# Designing a minibinder against an archaeal ribonuclease HI

The target is a putative ribonuclease HI from Archaea.

Target sequence: MITVYFDGLCYPKNPGGVAAYGYLICRDKEPIWKGFGAVGEGRGMTNNVAEYEGLLAAARWLNDEEIDEKIQIRGDSELVIKQMKGEYRVNSATSKRYVPQIKELLVGKEVSFQWVPREKNEEADRLSRVAYESYVRRKKSGSDSVSAN

Starting binder: MEKGTVTFKVSVKYKKDGKEKEVKVKFKAEYEYTPKKIVVTLELENKDKDLSALDDLPGFYSVEAPGASKKKLEKALKSVKETAKDIAEQKLQ

This is the structural model for those sequences.
Amino acid sequence: MITVYFDGLCYPKNPGGVAAYGYLICRDKEPIWKGFGAVGEGRGMTNNVAEYEGLLAAARWLNDEEIDEKIQIRGDSELVIKQMKGEYRVNSATSKRYVPQIKELLVGKEVSFQWVPREKNEEADRLSRVAYESYVRRKKSGSDSVSAN
Amino acid sequence: MEKGTVTFKVSVKYKKDGKEKEVKVKFKAEYEYTPKKIVVTLELENKDKDLSALDDLPGFYSVEAPGASKKKLEKALKSVKETAKDIAEQKLQ
């Protein structure tokens, strides 16, 4: 069985901070893949964007690896989990953008979604924080880049 | 450790003055990888004042997996390219 954990953050402000995510793929409780990234900063960046980007990245991994095992996807965003389960309406511009893409990647797979409390999602949360911290560090230290005119 | 740079374009759709437009946005991806991880950093290569909402898209992506390889690097770069397109289109909405 494949278990997926995902999380996202938008910091230091929501909306408008750095959107960063993390995700973890386990087979039978053993980590087989970890991913994380900072996808943008400022306009359009929210906690929800980061959560959906993390889930989308995991869904792409599952599709690219041709996973045909039973999959359970876990997250600590009640909104995102219930929207993916069809229990909440998909009303926002953000959810309308992401939910169909994720569903398309999961077509034909045996997938369930489960909300978990934050203390049961610690590694995905840690990966999202590492992504944020790495972005901030790179932005501060890498910035003598001279634009080529 | 291996380092490199790749450039790519993504087609981005947006509306301006009531009309749907499509433009190719150029990114530079710097990568490095070790046996433990792959790191990809994006930079917008061509700035366009009509697309200034994209000026703060310095993406950063990392992958942790047993044994990095060129095949895993190629998958990471594909994922980054898809994410760059998604976020660019979202910021132009």
């Amino acid at each position: 069985m494949i278990t997926v954990y995902f999380d996202g953050l938008c910091y230091p402000k929501n909306p408008g901070g750095v959107a960063a995510y993390g995700y973890l793929i386990c087979r039978d409780k053993e980590p087989i893949w970890k991913g994380f990234g900072a996808v943008g900063e400022g306009r359009g960046m929210t906690n929800n964007v980061a959560e959906y980007e993390g889930l989308l990245a995991a869904a792409r991994w599952l599709n690219d690896e041709e996973i045909d095992e039973k999959i359970q996807i876990r997250g600590d965003s009640e909104l995102v989990i219930k929207q993916m389960k069809g229990e909440y309406r998909v009303n926002s511009a953000t959810s309308k953008r992401y939910v169909p893409q994720i569903k398309e990647l999961l077509v034909g797979k045996e997938v369930s979604f489960q909300w978990v409390p934050r203390e049961k999602n610690e590694e995905a949360d840690r990966l999202s924080r590492v992504a944020y911290e790495s972005y901030v560090r790179r932005k501060k230290s890498g910035s003598d880049s001279v634009s080529a005119n | 450790m291996e380092k490199g740079t790749v450039t790519f374009k993504v087609s981005v759709k947006y509306k301006k003055d009531g009309k749907e437009k499509e433009v190719k946005v150029k990114f530079k991806a710097e990568y490095e990888y070790t046996p433990k991880k792959i790191v990809v950093t994006l930079e917008l290569e061509n700035k366009d004042k009509d697309l200034s909402a994209l000026d703060d898209l310095p993406g950063f992506y990392s992958v942790e997996a047993p044994g990095a390889s060129k095949k895993k690097l190629e998958k990471a770069l594909k994922s980054v390219k898809e994410t760059a397109k998604d976020i660019a289109e979202q910021k132009l909405q």

All structures and outcomes here are model predictions, and none has been checked by experiment.

## The binder's fourth strand and nearby loop

Problem: What does V63A, in the binder's fourth strand, do to the starting design?

Solution: The modelled interface improves greatly, and this variant becomes the parent. Alanine rests against target W33 just as valine did, so that contact hardly explains the gain. The binder may settle differently: its D56 now meets target E41, while its K75 and K78 lose salt bridges to target E65 and D64.

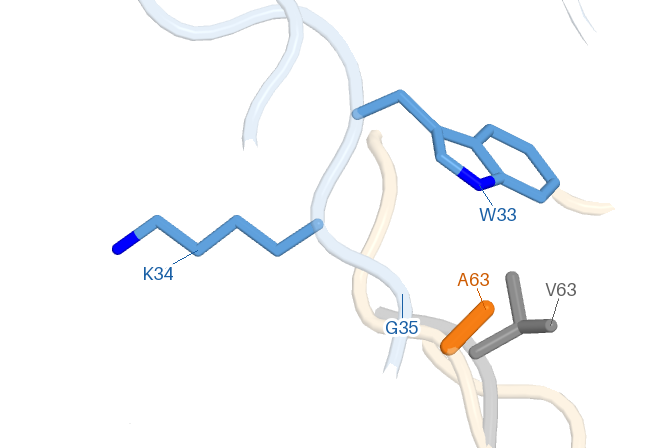
V63A beside target W33, K34 and G35, with the old side chain in gray, the new one in orange and target residues in blue. Only one of the repeated predictions is pictured each time, with dashes for its possible hydrogen bonds; some don't hold up in repeat predictions, and the text doesn't count them.

Problem: How does P58G, in a binder loop, compare with this parent?

Solution: It is expected to be a much weaker binder. Proline only grazes target Y135, and glycine brushes the surface too, but binder D56 loses its backbone hydrogen bond and packing with target E41. Proline's rigid ring probably holds the loop in shape.

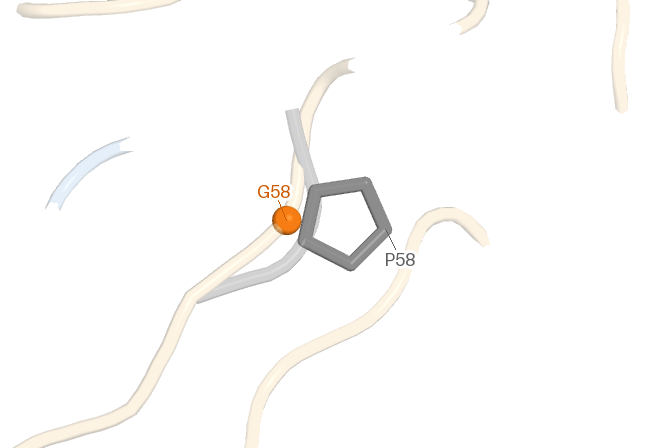
P58G, with no target residue near enough to draw.

Problem: What happens with F60L in the fourth strand?

Solution: Predicted affinity is essentially unchanged, so the parent stays. Phenylalanine lies across target F36, G37, A38, A131, S134 and Y135. The smaller leucine packs only against S134 but keeps the backbone hydrogen bond to A38, suggesting that strand pairing matters more than the ring.

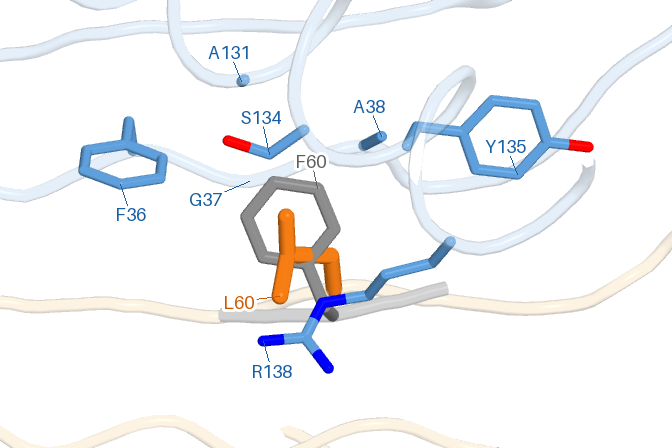
F60L among target F36, A38, S134 and Y135.

## Strand and helix together

Problem: And if F60I is combined with T83V and Q90M in the binder's helix?

Solution: The modelled interface deteriorates sharply, leaving no reliable placement for the binder. In the parent, T83 hydrogen-bonds to target R60 and Q90 to target Y98. Valine and methionine give up those polar groups, while isoleucine replaces the broad ring with a branched chain. No single mutation can be blamed.

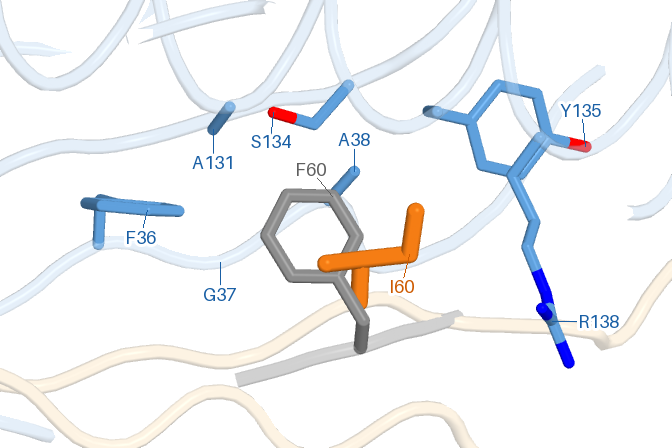
F60I near target F36, A38, S134 and Y135.

Problem: What comes of D56E in the loop, E64D in the strand and K72W in the helix?

Solution: This variant is expected to bind far more weakly, and the model cannot dock it convincingly. The parent's D56 forms a salt bridge with target K139, its E64 pairs with the backbone of target K34, and its K72 leans on target W33. The acids keep their charge but change reach, and the lysine becomes a bulky ring. Their effects cannot be separated here.

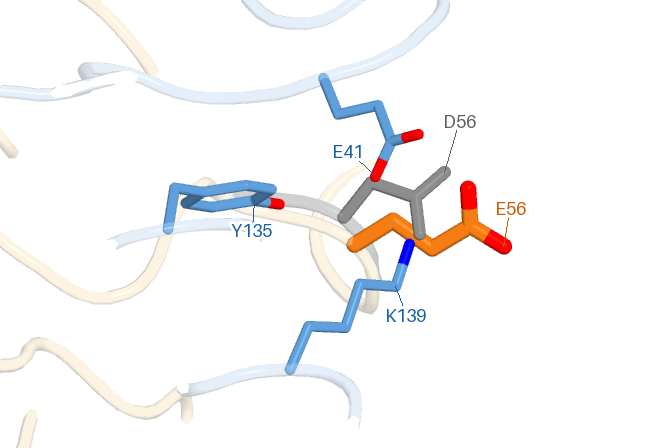
D56E near target E41, Y135 and K139, with the variant overlaid on the earlier design's pose.

Problem: What does the helix mutation K72E do alone?

Solution: It is expected to reduce affinity severely, and again no dependable binding arrangement emerges. Lysine's long chain lies against target W33, with target E65 nearby. A positive charge plausibly suits this spot between an aromatic ring and an acid, where glutamate could be repelled.

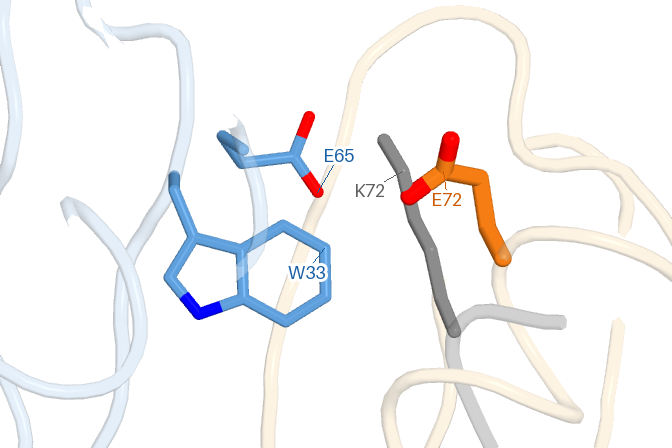
K72E beside target W33 and E65.

Problem: How does the parent respond to A63D in the strand plus D86E and I87T in the helix?

Solution: The modelled interface deteriorates so much that the binder's position becomes uncertain. A63D puts a charge where alanine met target W33, and D86E lengthens the acid paired with target R97. I87T swaps a hydrophobic side chain nestled among target V39, M45 and E53 for a smaller, polar one. Any of these could contribute.

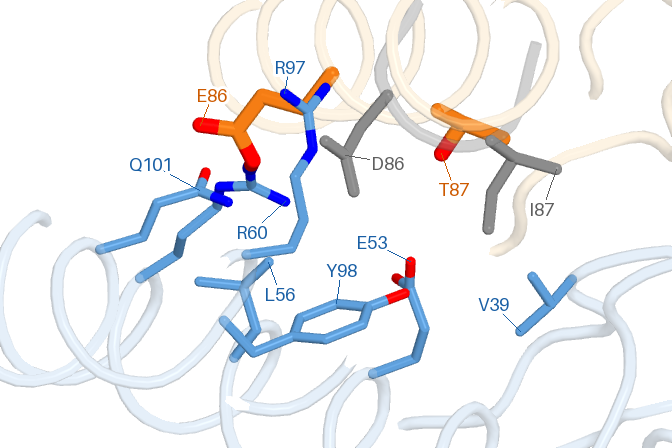
D86E and I87T near target V39, E53, R60 and R97.

Problem: What is the effect of S79L, also in the helix?

Solution: A much weaker binder is expected. Serine scarcely reaches target R60, whereas leucine presses against both R60 and W61. Meanwhile, binder D56 loses its packing with target E41. The extra bulk may nudge the binder out of its preferred fit, so added contact need not help.

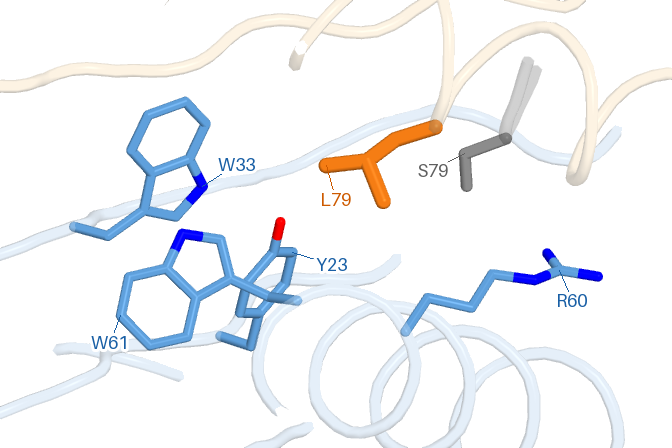
S79L near target Y23, W33, R60 and W61.

## The third strand and its surroundings

Problem: Does V40I, in the binder's third strand, make a difference?

Solution: It is expected to enhance affinity, and the variant becomes the parent. Neither valine nor isoleucine touches the target consistently, so the contacts offer no explanation. The extra methyl group may improve packing within the binder.

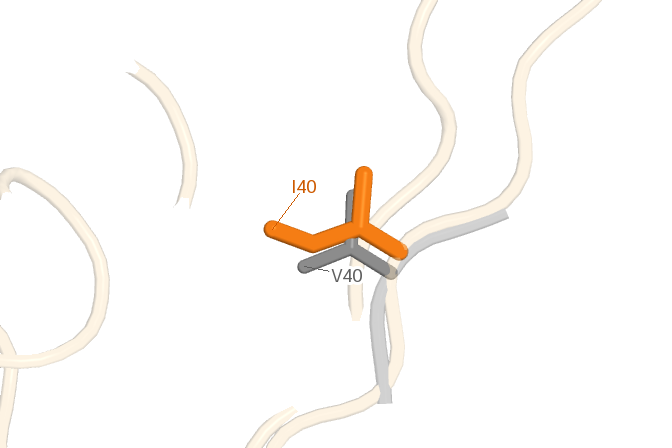
V40I, with no target residue within drawing range.

Problem: How does the loop mutation P58G fare in this new parent?

Solution: The modelled interface deteriorates again, though less steeply. Both residues make only glancing contact with the target, and binder D56 once more loses its backbone hydrogen bond to target E41. The repeat supports a structural role for proline.

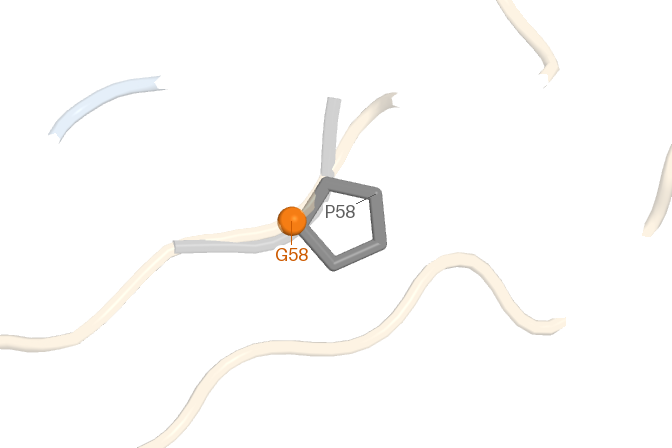
P58G, shown without target residues because none lies close enough.

Problem: What about V39E in the third strand, A63F in the fourth and Q93W at the binder's C-terminus?

Solution: Together they are expected to give a stronger binder, and all are carried forward. Where valine only skimmed target R138, glutamate forms a salt bridge. Phenylalanine extends alanine's contact with target W33 to G35, so position 63 need not be small. Tryptophan rests on target R97, replacing glutamine's backbone-mediated hydrogen bond to target R43. This variant cannot tell us which change earns the gain.

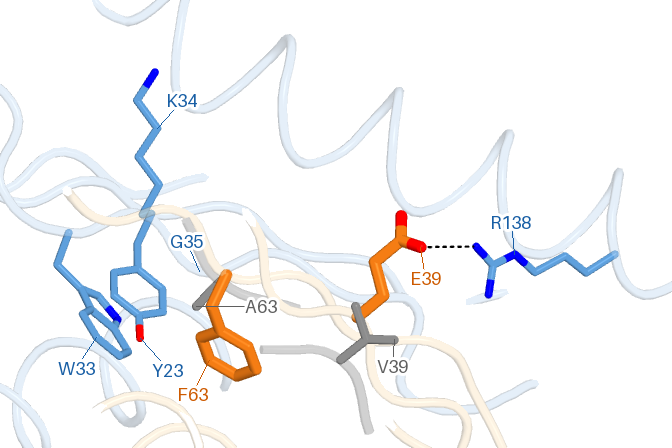
A63F and V39E with target W33, G35 and R138.

## The helix face and tip

Problem: What follows from shortening a helix acid with E82D?

Solution: The modelled interface holds about steady, and the parent is kept. Aspartate still sits against target R60 but loses glutamate's salt bridge to it. It also escapes the like charge of target D64, so the two effects may cancel.

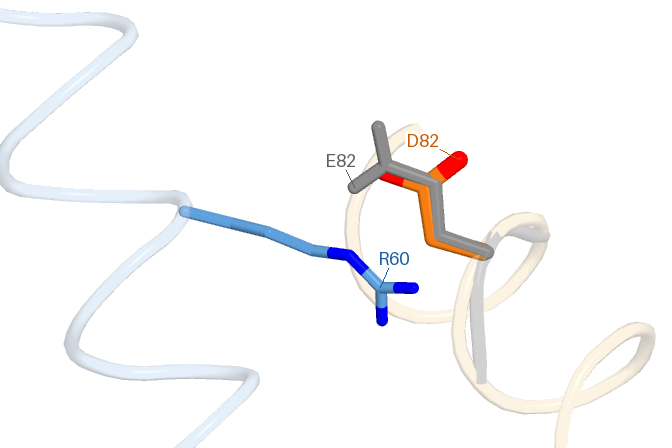
E82D beside target R60.

Problem: What if W93Q restores the binder's original terminal residue?

Solution: Little change in affinity is expected, and the parent keeps W93. Glutamine packs against target R97 as tryptophan did, and adds a hydrogen bond to it. The earlier gain therefore probably owes more to V39E, A63F or both.

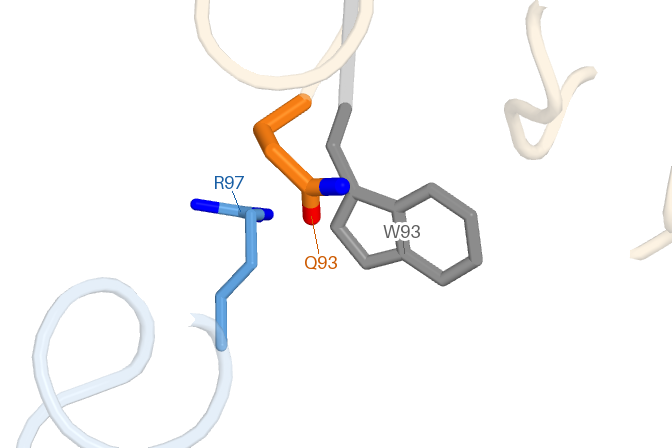
W93Q beside target R97.

Problem: How does Q90L, near the helix's end, affect the parent?

Solution: Predicted binding is about the same, so Q90 stays. Glutamine hydrogen-bonds to target T94, R97 and the G44 backbone. Leucine cannot, but it keeps the packing against target G44 and V49 and adds packing against R97 and Y98. Nonpolar contact seems able to compensate for the lost bonds.

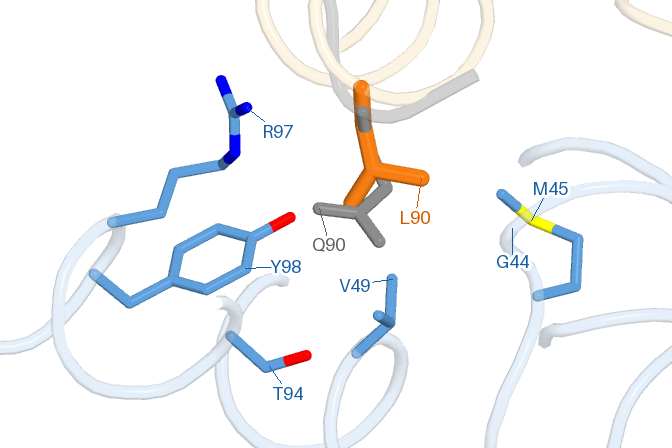
Q90L among target G44, V49, T94, R97 and Y98.

Problem: What results from A65F, just past the fourth strand, with Q90N and K91R in the helix?

Solution: The modelled interface deteriorates badly, and the parent stands. Phenylalanine meets target W33, as alanine did. The shorter asparagine loses glutamine's hydrogen bonds and packs only against target R97. Arginine merely grazes the loop where lysine bonded to the backbones of target E41 and R43 and lay against M45. A loosened helix tip is a plausible cause, though no mutation is isolated.

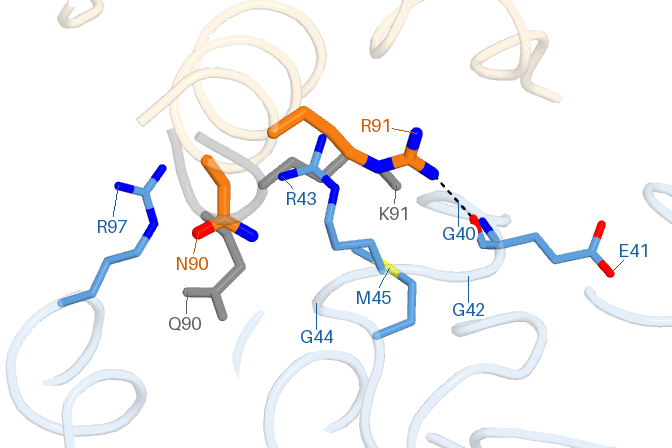
Q90N and K91R near target E41, R43, G44, M45 and R97.

## The whole interface

The best design carries V39E, V40I, A63F and Q93W. It is expected to be a much stronger binder than the starting design, and its interface is modelled with confidence.

Final binder: MEKGTVTFKVSVKYKKDGKEKEVKVKFKAEYEYTPKKIEITLELENKDKDLSALDDLPGFYSFEAPGASKKKLEKALKSVKETAKDIAEQKLW

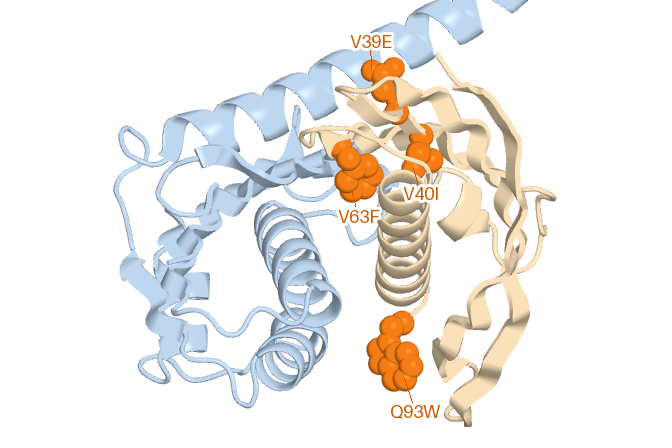
The final complex, with the target in pale blue, the binder in pale orange and side chains that differ from the start as orange spheres.

The predictions favor a binder strand whose residues 60, 62 and 64 pair with the backbone of target A38, F36 and K34. Binder position 60 accepts phenylalanine or leucine. Position 63, against target W33, does well with alanine, or with phenylalanine in a design that also pairs E39 with target R138. Elsewhere in the binder, the models prefer isoleucine at 40 and proline at 58, which appears to hold D56 against target E41.

Along the binder's helix, the favored pattern is lysine at 72, a small residue at 79, acids facing target R60, and hydrophobic I87 against target V39 and M45. At the tip, glutamine or leucine fits position 90, K91 reaches the target loop's backbone, and position 93 takes tryptophan or glutamine.

The predictions argue against glycine at binder position 58, glutamate at 72 and leucine at 79. Mutations that lost only in combination, such as A63D, I87T and K91R, deserve caution but remain individually unresolved.